# Mutations of a nanobody against PatD

The target was heterocyst frequency control protein PatD from Oscillatoriales.

Target sequence: MLTKEFHKAIAQFRQSLEKLQKTMVSDQSDVNQMTEAFGEVQTVFESRIMQLCDSDSQLQLQSYITETHKQMRLLGLDLRFLKASRHSATTRERLASMRDRISILIGYSTVVLDKTID

Starting nanobody, numbered sequentially: QLQLVESGGGLVQAGGSLRLSCTASGSTYAMGWFRQGPGKEREFVAVILISSGSAYYVDSVKGRFTISRDNAKNTLYLQMNSLKSEDTAVYYCAAKKDVPFEWGYWGKGTRVTVSS

Predicted starting complex, target first:
Amino acid sequence: MLTKEFHKAIAQFRQSLEKLQKTMVSDQSDVNQMTEAFGEVQTVFESRIMQLCDSDSQLQLQSYITETHKQMRLLGLDLRFLKASRHSATTRERLASMRDRISILIGYSTVVLDKTID
Amino acid sequence: QLQLVESGGGLVQAGGSLRLSCTASGSTYAMGWFRQGPGKEREFVAVILISSGSAYYVDSVKGRFTISRDNAKNTLYLQMNSLKSEDTAVYYCAAKKDVPFEWGYWGKGTRVTVSS
Repeated sequence: MLTKEFHKAIAQFRQSLEKLQKTMVSDQSDVNQMTEAFGEVQTVFESRIMQLCDSDSQLQLQSYITETHKQMRLLGLDLRFLKASRHSATTRERLASMRDRISILIGYSTVVLDKTID
Repeated sequence: QLQLVESGGGLVQAGGSLRLSCTASGSTYAMGWFRQGPGKEREFVAVILISSGSAYYVDSVKGRFTISRDNAKNTLYLQMNSLKSEDTAVYYCAAKKDVPFEWGYWGKGTRVTVSS
């Protein structure tokens, strides 16, 4: 079961992911807007989600944090490659990969948020 | 390469205030403050995103600490009010220069001691 603090932190994180998702709706996405929105996602993850790593965490919450951390690292690399892209086909492929990864992260957070607050 | 120079630490009485400063030698993506208290691991205190000015805090300092930045001077501030003995720590300025997101640049730290 999630504490109110954990639930609030995960809800804030999902909200930041949804903001990032909105910056990526079109192929003409503004890289500066994406970078700023990613910065918010990363900051909320580091300041709120990673601070939830207590020894008393449930196994399911530990799995959520571990898998989310992995996806966050990969998403950061995707953005770095996107910023370096010189070809429109490569850019579109990278954006599609990033959108998929963001959807996965939102899904993880949604499953955890559906649990009863203790 | 990117250098962070901190100042403003010192001894202050509980309930008092102190302002920390950190000057960056170049552009940054994000800047933040971390602290390490006696016998504790280094912990996150506050971070600011340079472009938007959005700030985030650890819960224990919310309402007491304010992070801010002067873009013209490349200087980060931490205004610390209503200080408590548990705020005693070495405070570190940290920066991210680019993505992907690692705190790759750190100052030497400035000591803050809160006496009761």

All structures and mutational effects were computed from predicted interfaces, not measured.

## Y29K+Y56F+P100L

Y29K+Y56F+P100L came out behind the starting design in the prediction. Binder Tyr29 had hydrogen-bonded to the target backbone, Tyr56 had bonded to target Glu40, and Pro100 had rested against target Gly76. Phenylalanine lacks tyrosine's bonding hydroxyl, but the mutant could not be placed reliably, and no single mutation could be blamed.

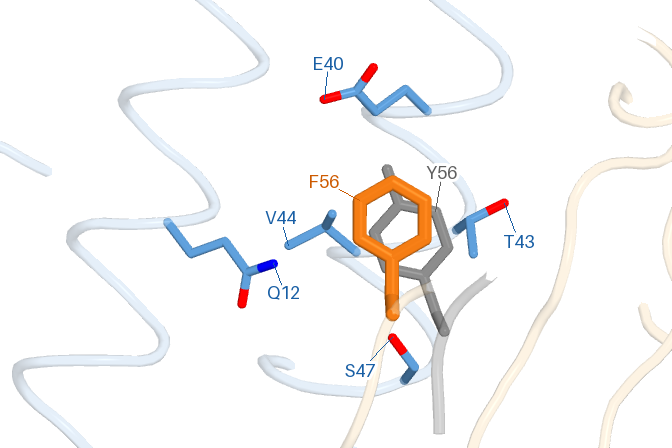
Y56F near target Glu40 and Thr43, with the old side chain gray, the new one orange and target residues blue. Only one of the repeated predictions is pictured each time, with dashes for its possible hydrogen bonds; only those that persist from model to model count as bonds in the text.

## L49Y+S52A+P100N

L49Y+S52A+P100N was predicted to impair binding. Binder Tyr49 added hydrogen bonds to target Thr43 and the Gly39 backbone but gave up leucine's contact with Glu40. Binder Ala52 could not keep serine's bond to target Glu36, while Asn100 still met target Gly76.

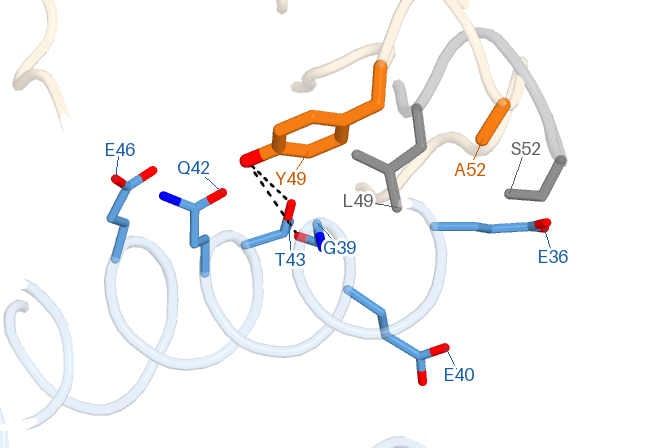
L49Y+S52A beside target Glu36, Gly39 and Thr43.

## S51R

S51R left predicted binding about the same, and the starting design remained the incumbent. Binder Ser51 had only grazed target Glu36, whereas the longer arginine reached Asn32. Elsewhere, binder Phe101 met target Arg80, and binder Trp103 lost its hydrogen bond to target Glu46.

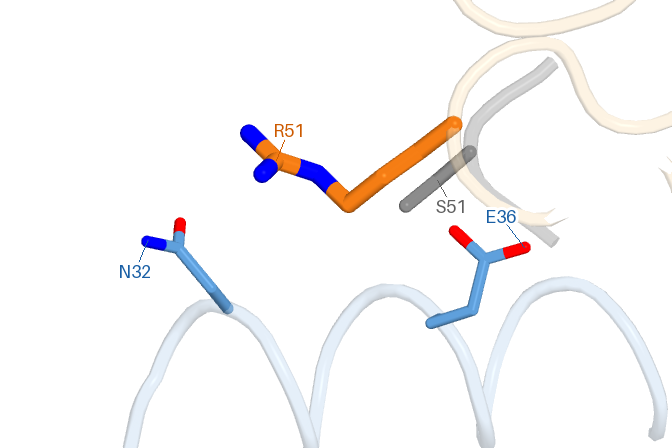
S51R with target Asn32 and Glu36.

## L49V+V99F+F101W

The mutant L49V+V99F+F101W was predicted to bind more tightly and became the incumbent. Binder Phe99 kept valine's contacts with target Phe38 and Leu79 and extended to Arg80 and Lys83. Binder Trp101 lay against target Thr35, Phe38 and Gln42, where phenylalanine had made little contact. Binder Val49 moved to target Thr43, and Ser52 lost target Glu36. The larger aromatic side chains plausibly buried more surface, although no mutation was tested alone.

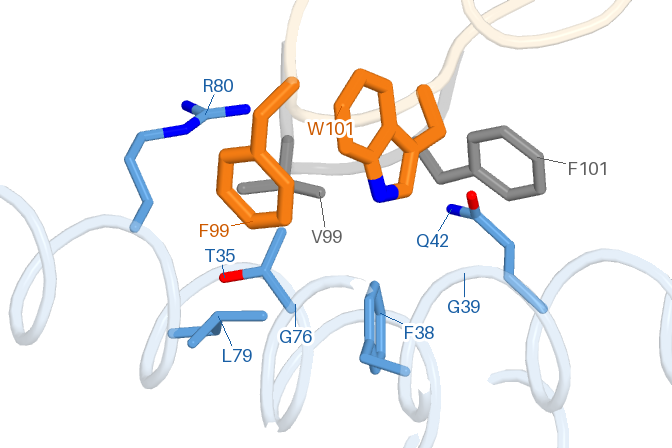
V99F+F101W among target Phe38, Gln42, Leu79 and Arg80.

## W103L

With W103L, the nanobody was far less likely to bind, by the model. Leucine cannot make the hydrogen bond that binder Trp103 had donated to target Glu46, and no dependable pose emerged. S51R had shed that bond without a net penalty, so the ring's bulk may have mattered more, perhaps by supporting the preceding loop.

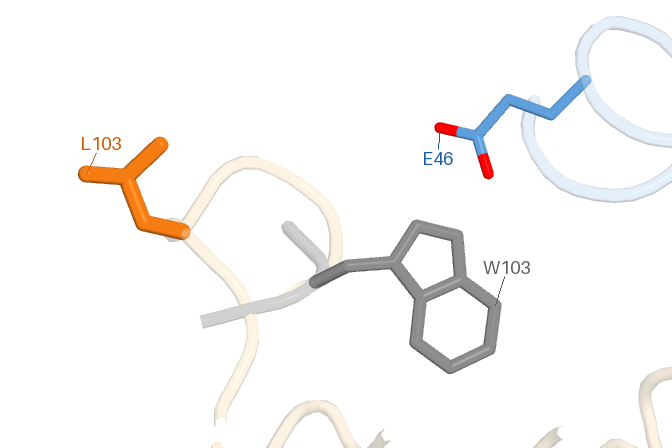
W103L overlaid on the earlier pose, near target Glu46.

## P100S

P100S fell behind the incumbent in the prediction. Binder Ser100 preserved the backbone hydrogen bond to target Gln42 but lost proline's contact with Arg80, and binder Trp101 left target Thr35. New contacts from binder Tyr29 and Ser51 apparently did not compensate in this background.

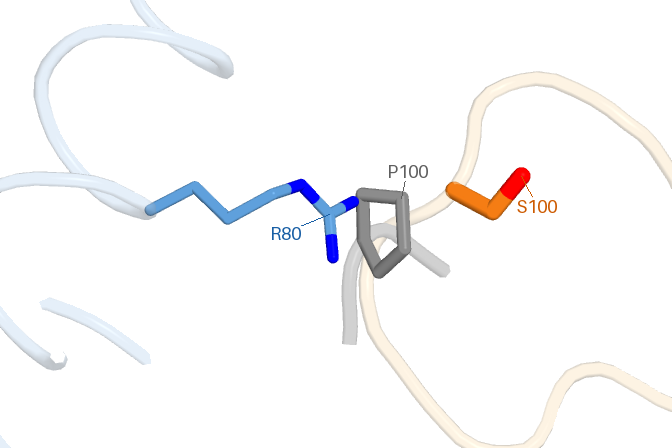
P100S beside target Arg80.

## F99R

F99R came out roughly level in the prediction and was not retained. Binder Phe99's contacts with target Phe38, Leu79, Arg80 and Lys83 gave way to a positive charge close to Arg80. Gains elsewhere, including a hydrogen bond from binder Ser52 to target Glu40, may have offset this seemingly poor exchange.

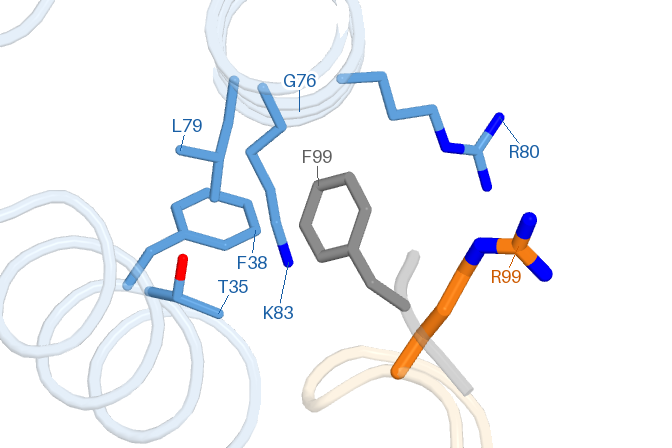
F99R near target Phe38, Leu79, Arg80 and Lys83.

## S51F+Y56H+K96E

Weaker binding was predicted for S51F+Y56H+K96E. Reversing the charge of binder Lys96 removed its salt bridge to target Glu46. Binder Phe51 touched target Glu36 without serine's hydrogen bond, and binder His56 kept only target Thr43, losing the bond to Glu40. Any of these polar losses could have contributed.

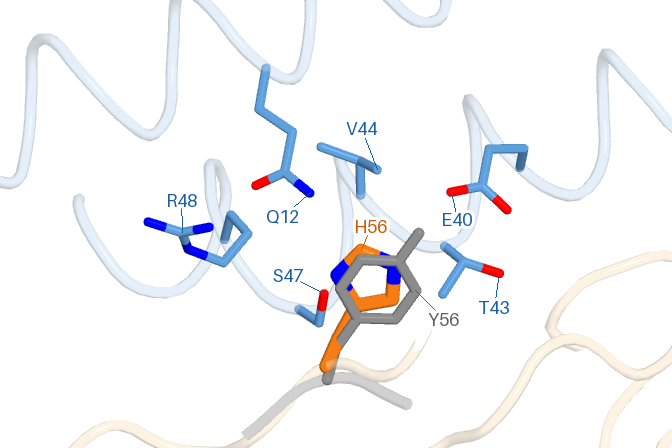
Y56H facing target Glu40, Thr43, Val44 and Ser47.

## A55T+P100S+W101F

A55T+P100S+W101F came out far behind in the prediction, with no trustworthy placement. Binder Ala55 had made no lasting contact, whereas Trp101 had covered target Thr35, Phe38 and Gln42. P100S alone had cost less, so the smaller ring at position 101 may have added to the loss, though A55T could not be excluded.

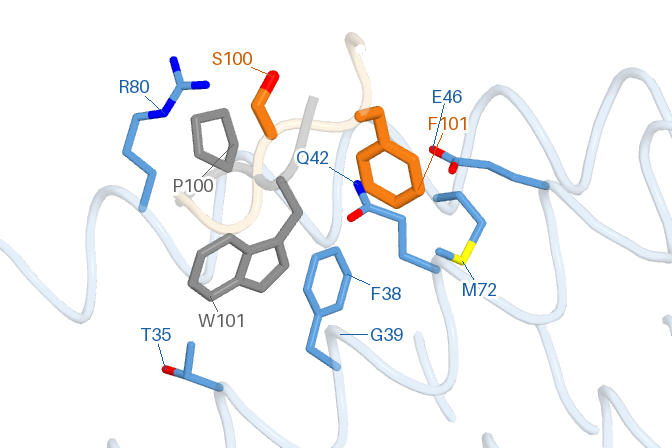
P100S+W101F overlaid on the earlier pose, near target Phe38, Gln42 and Arg80.

## V49H+F99Y+W101L

V49H+F99Y+W101L was predicted to impair binding severely. It altered binder Val49, which had touched target Thr43, and both aromatic residues that had met target Phe38. Added polarity or lost ring surface might have been responsible, but the pose was too uncertain to tell.

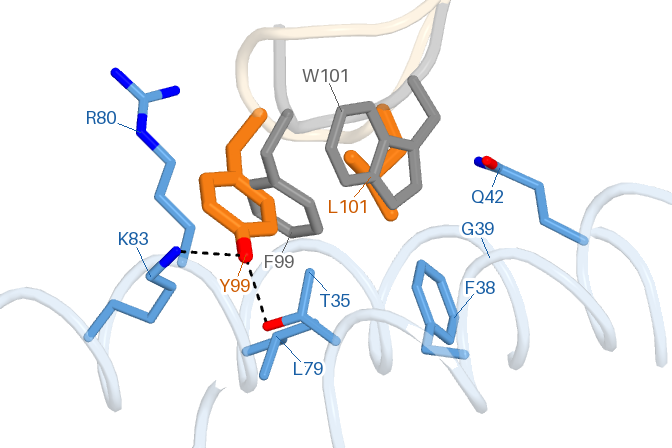
F99Y+W101L with target Phe38, Gln42 and Leu79.

## S51N+Y56E+F99V

By the model, S51N+Y56E+F99V was less likely to bind. The pose shifted, and hydrogen bonds to target Glu36 and Glu40 disappeared. Binder Glu56 touched only target Ser47, possibly because Glu40 repelled it, while the smaller binder Val99 retained only target Arg80.

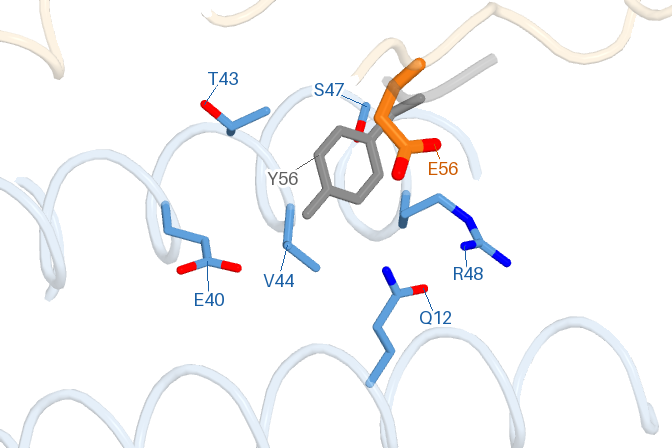
Y56E near target Glu40, Thr43 and Ser47.

## Y56L

Y56L alone was predicted to bind far more weakly. Binder Tyr56 had bonded to target Glu40 while lying along Thr43, Val44 and Ser47. The mutant gave no reliable complex, but leucine's lack of both a hydroxyl and a flat ring offered a likely explanation.

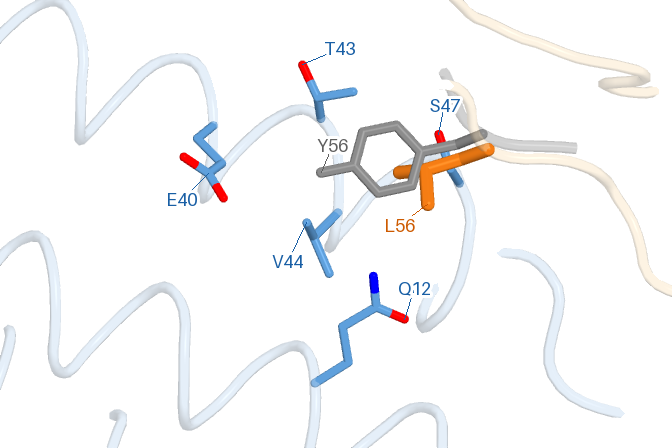
Y56L beside target Glu40, Thr43 and Val44.

## S51K+F99W+W101V

The prediction put S51K+F99W+W101V far behind, without a credible binding position. Binder Ser51 had bonded to target Glu36, and binder Phe99 and Trp101 had shared target Phe38. Enlarging one ring while removing the other may have spoiled their fit.

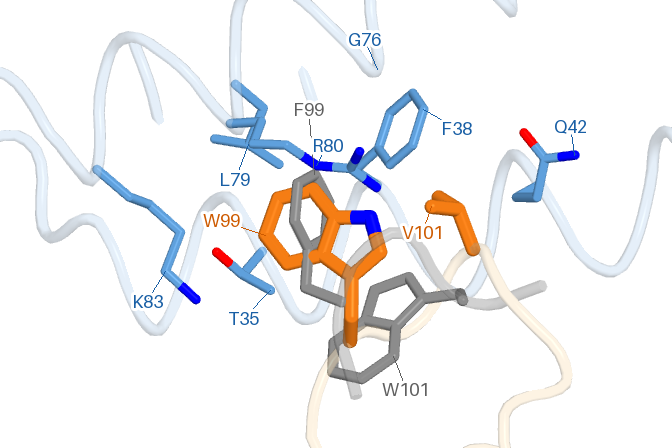
F99W+W101V among target Phe38, Gln42, Leu79 and Arg80.

## Y29H+F99S+P100H

Y29H+F99S+P100H made binding much less likely in the model. Binder Tyr29 had touched target Gly39, and binder Phe99 and Pro100 had both met target Arg80. Serine offers little surface to replace a phenyl ring, but the uncertain pose left the cause unresolved.

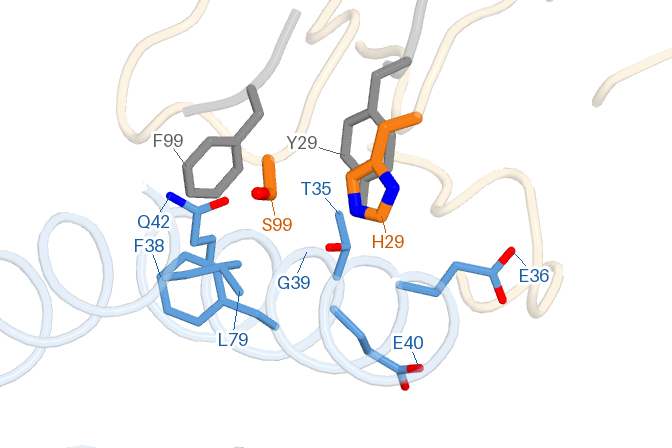
Y29H+F99S near target Phe38, Gly39 and Leu79.

## Y29F

Y29F was predicted to improve binding greatly and was carried forward. Binder Phe29 kept tyrosine's contact with target Gly39 and added Glu36. Hydrogen bonds appeared from binder Ser52, Lys96 and Trp101 to target Glu40, Thr43 and the Thr35 backbone, respectively. Tyr29 had made no hydrogen bond to the target in the previous incumbent, so removing its hydroxyl may have let the interface settle more closely.

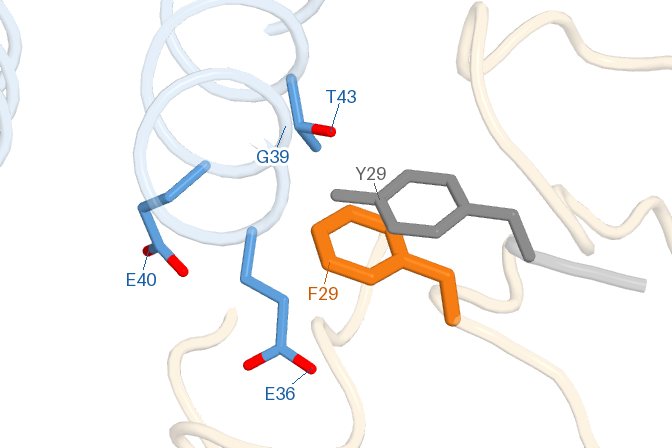
Y29F against target Glu36 and Gly39.

## A30V+S54N+P100S

A30V+S54N+P100S came out ahead in the prediction and replaced the incumbent. Binder Asn54 kept serine's hydrogen bond to target Glu40 and also nestled against that residue. Binder Val30 only brushed target Thr43, and Ser100 retained the backbone bond to target Gln42. The recently gained bonds from binder Lys96 and Trp101 were lost. Because P100S had been unfavorable earlier, its partners or the changed background may have accounted for the gain.

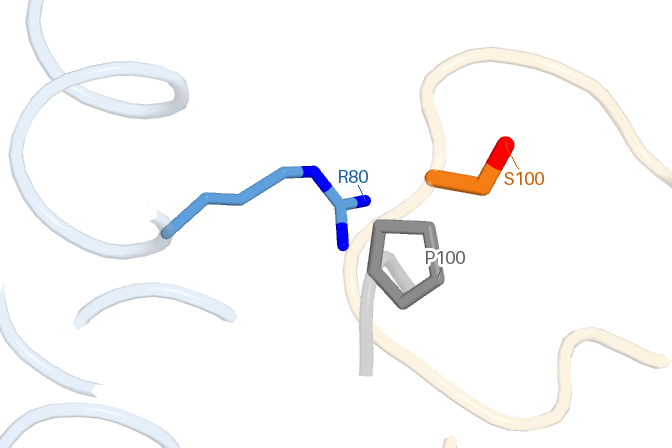
P100S near target Arg80.

## Y56N

Much weaker binding was predicted for Y56N. Binder Asn56 hydrogen-bonded to target Thr43 instead of Glu40 and exchanged contact with Val44 for Ser47. Binder Val49 also slipped off target Glu40 and Thr43. A short polar side chain apparently could not reproduce tyrosine's reach.

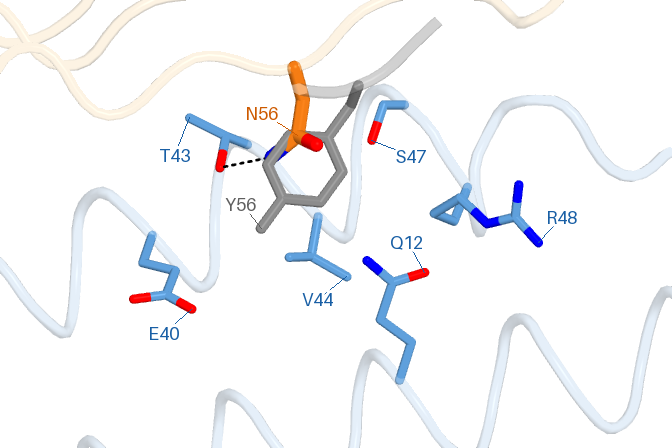
Y56N with target Glu40, Thr43, Val44 and Ser47.

## The final design and what PatD favored

The best design carried Y29F+A30V+L49V+S54N+V99F+P100S+F101W. It came out far ahead of the start in the prediction, with a confidently modelled interface.

Final sequence: QLQLVESGGGLVQAGGSLRLSCTASGSTFVMGWFRQGPGKEREFVAVIVISSGNAYYVDSVKGRFTISRDNAKNTLYLQMNSLKSEDTAVYYCAAKKDFSWEWGYWGKGTRVTVSS

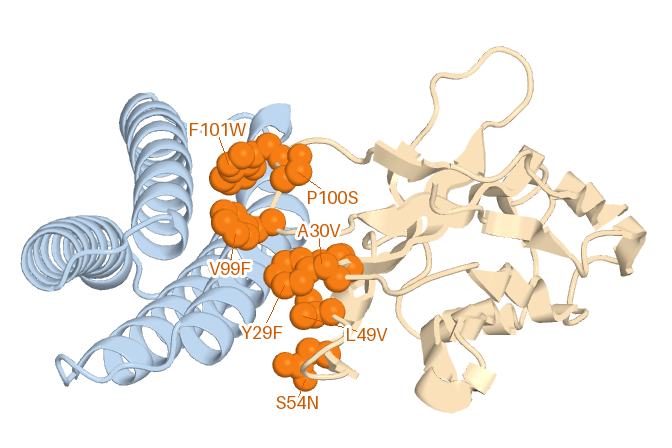
The final complex, with the target pale blue, the binder pale orange and mutated side chains as orange spheres.

The predictions favored aromatic side chains against the target's helices. Binder Phe29, the only gain isolated by a single mutation, lay over target Thr35 and Gly39. Binder Phe99 covered the patch around target Phe38 and Leu79, although arginine had been tolerated there. Binder Trp101 finished against target Gln42, Phe45, Glu46, Met72 and Arg73.

They also favored polar partners for the target's charged residues. Binder Ser52, Asn54 and Tyr56 hydrogen-bonded to target Glu40, while binder Lys96 and Asp98 formed salt bridges with target Glu46 and Arg80, respectively. A compact valine sufficed at binder position 49, and position 100 bonded to target Gln42 through its backbone as either proline or serine.

The clearest changes to avoid, by the model, were replacing binder Tyr56, whose ring and hydroxyl both appeared useful, and reducing Trp103 to leucine. Shrinking binder Trp101 or reversing the charge of Lys96 was also disfavored, though these were tested only alongside other mutations.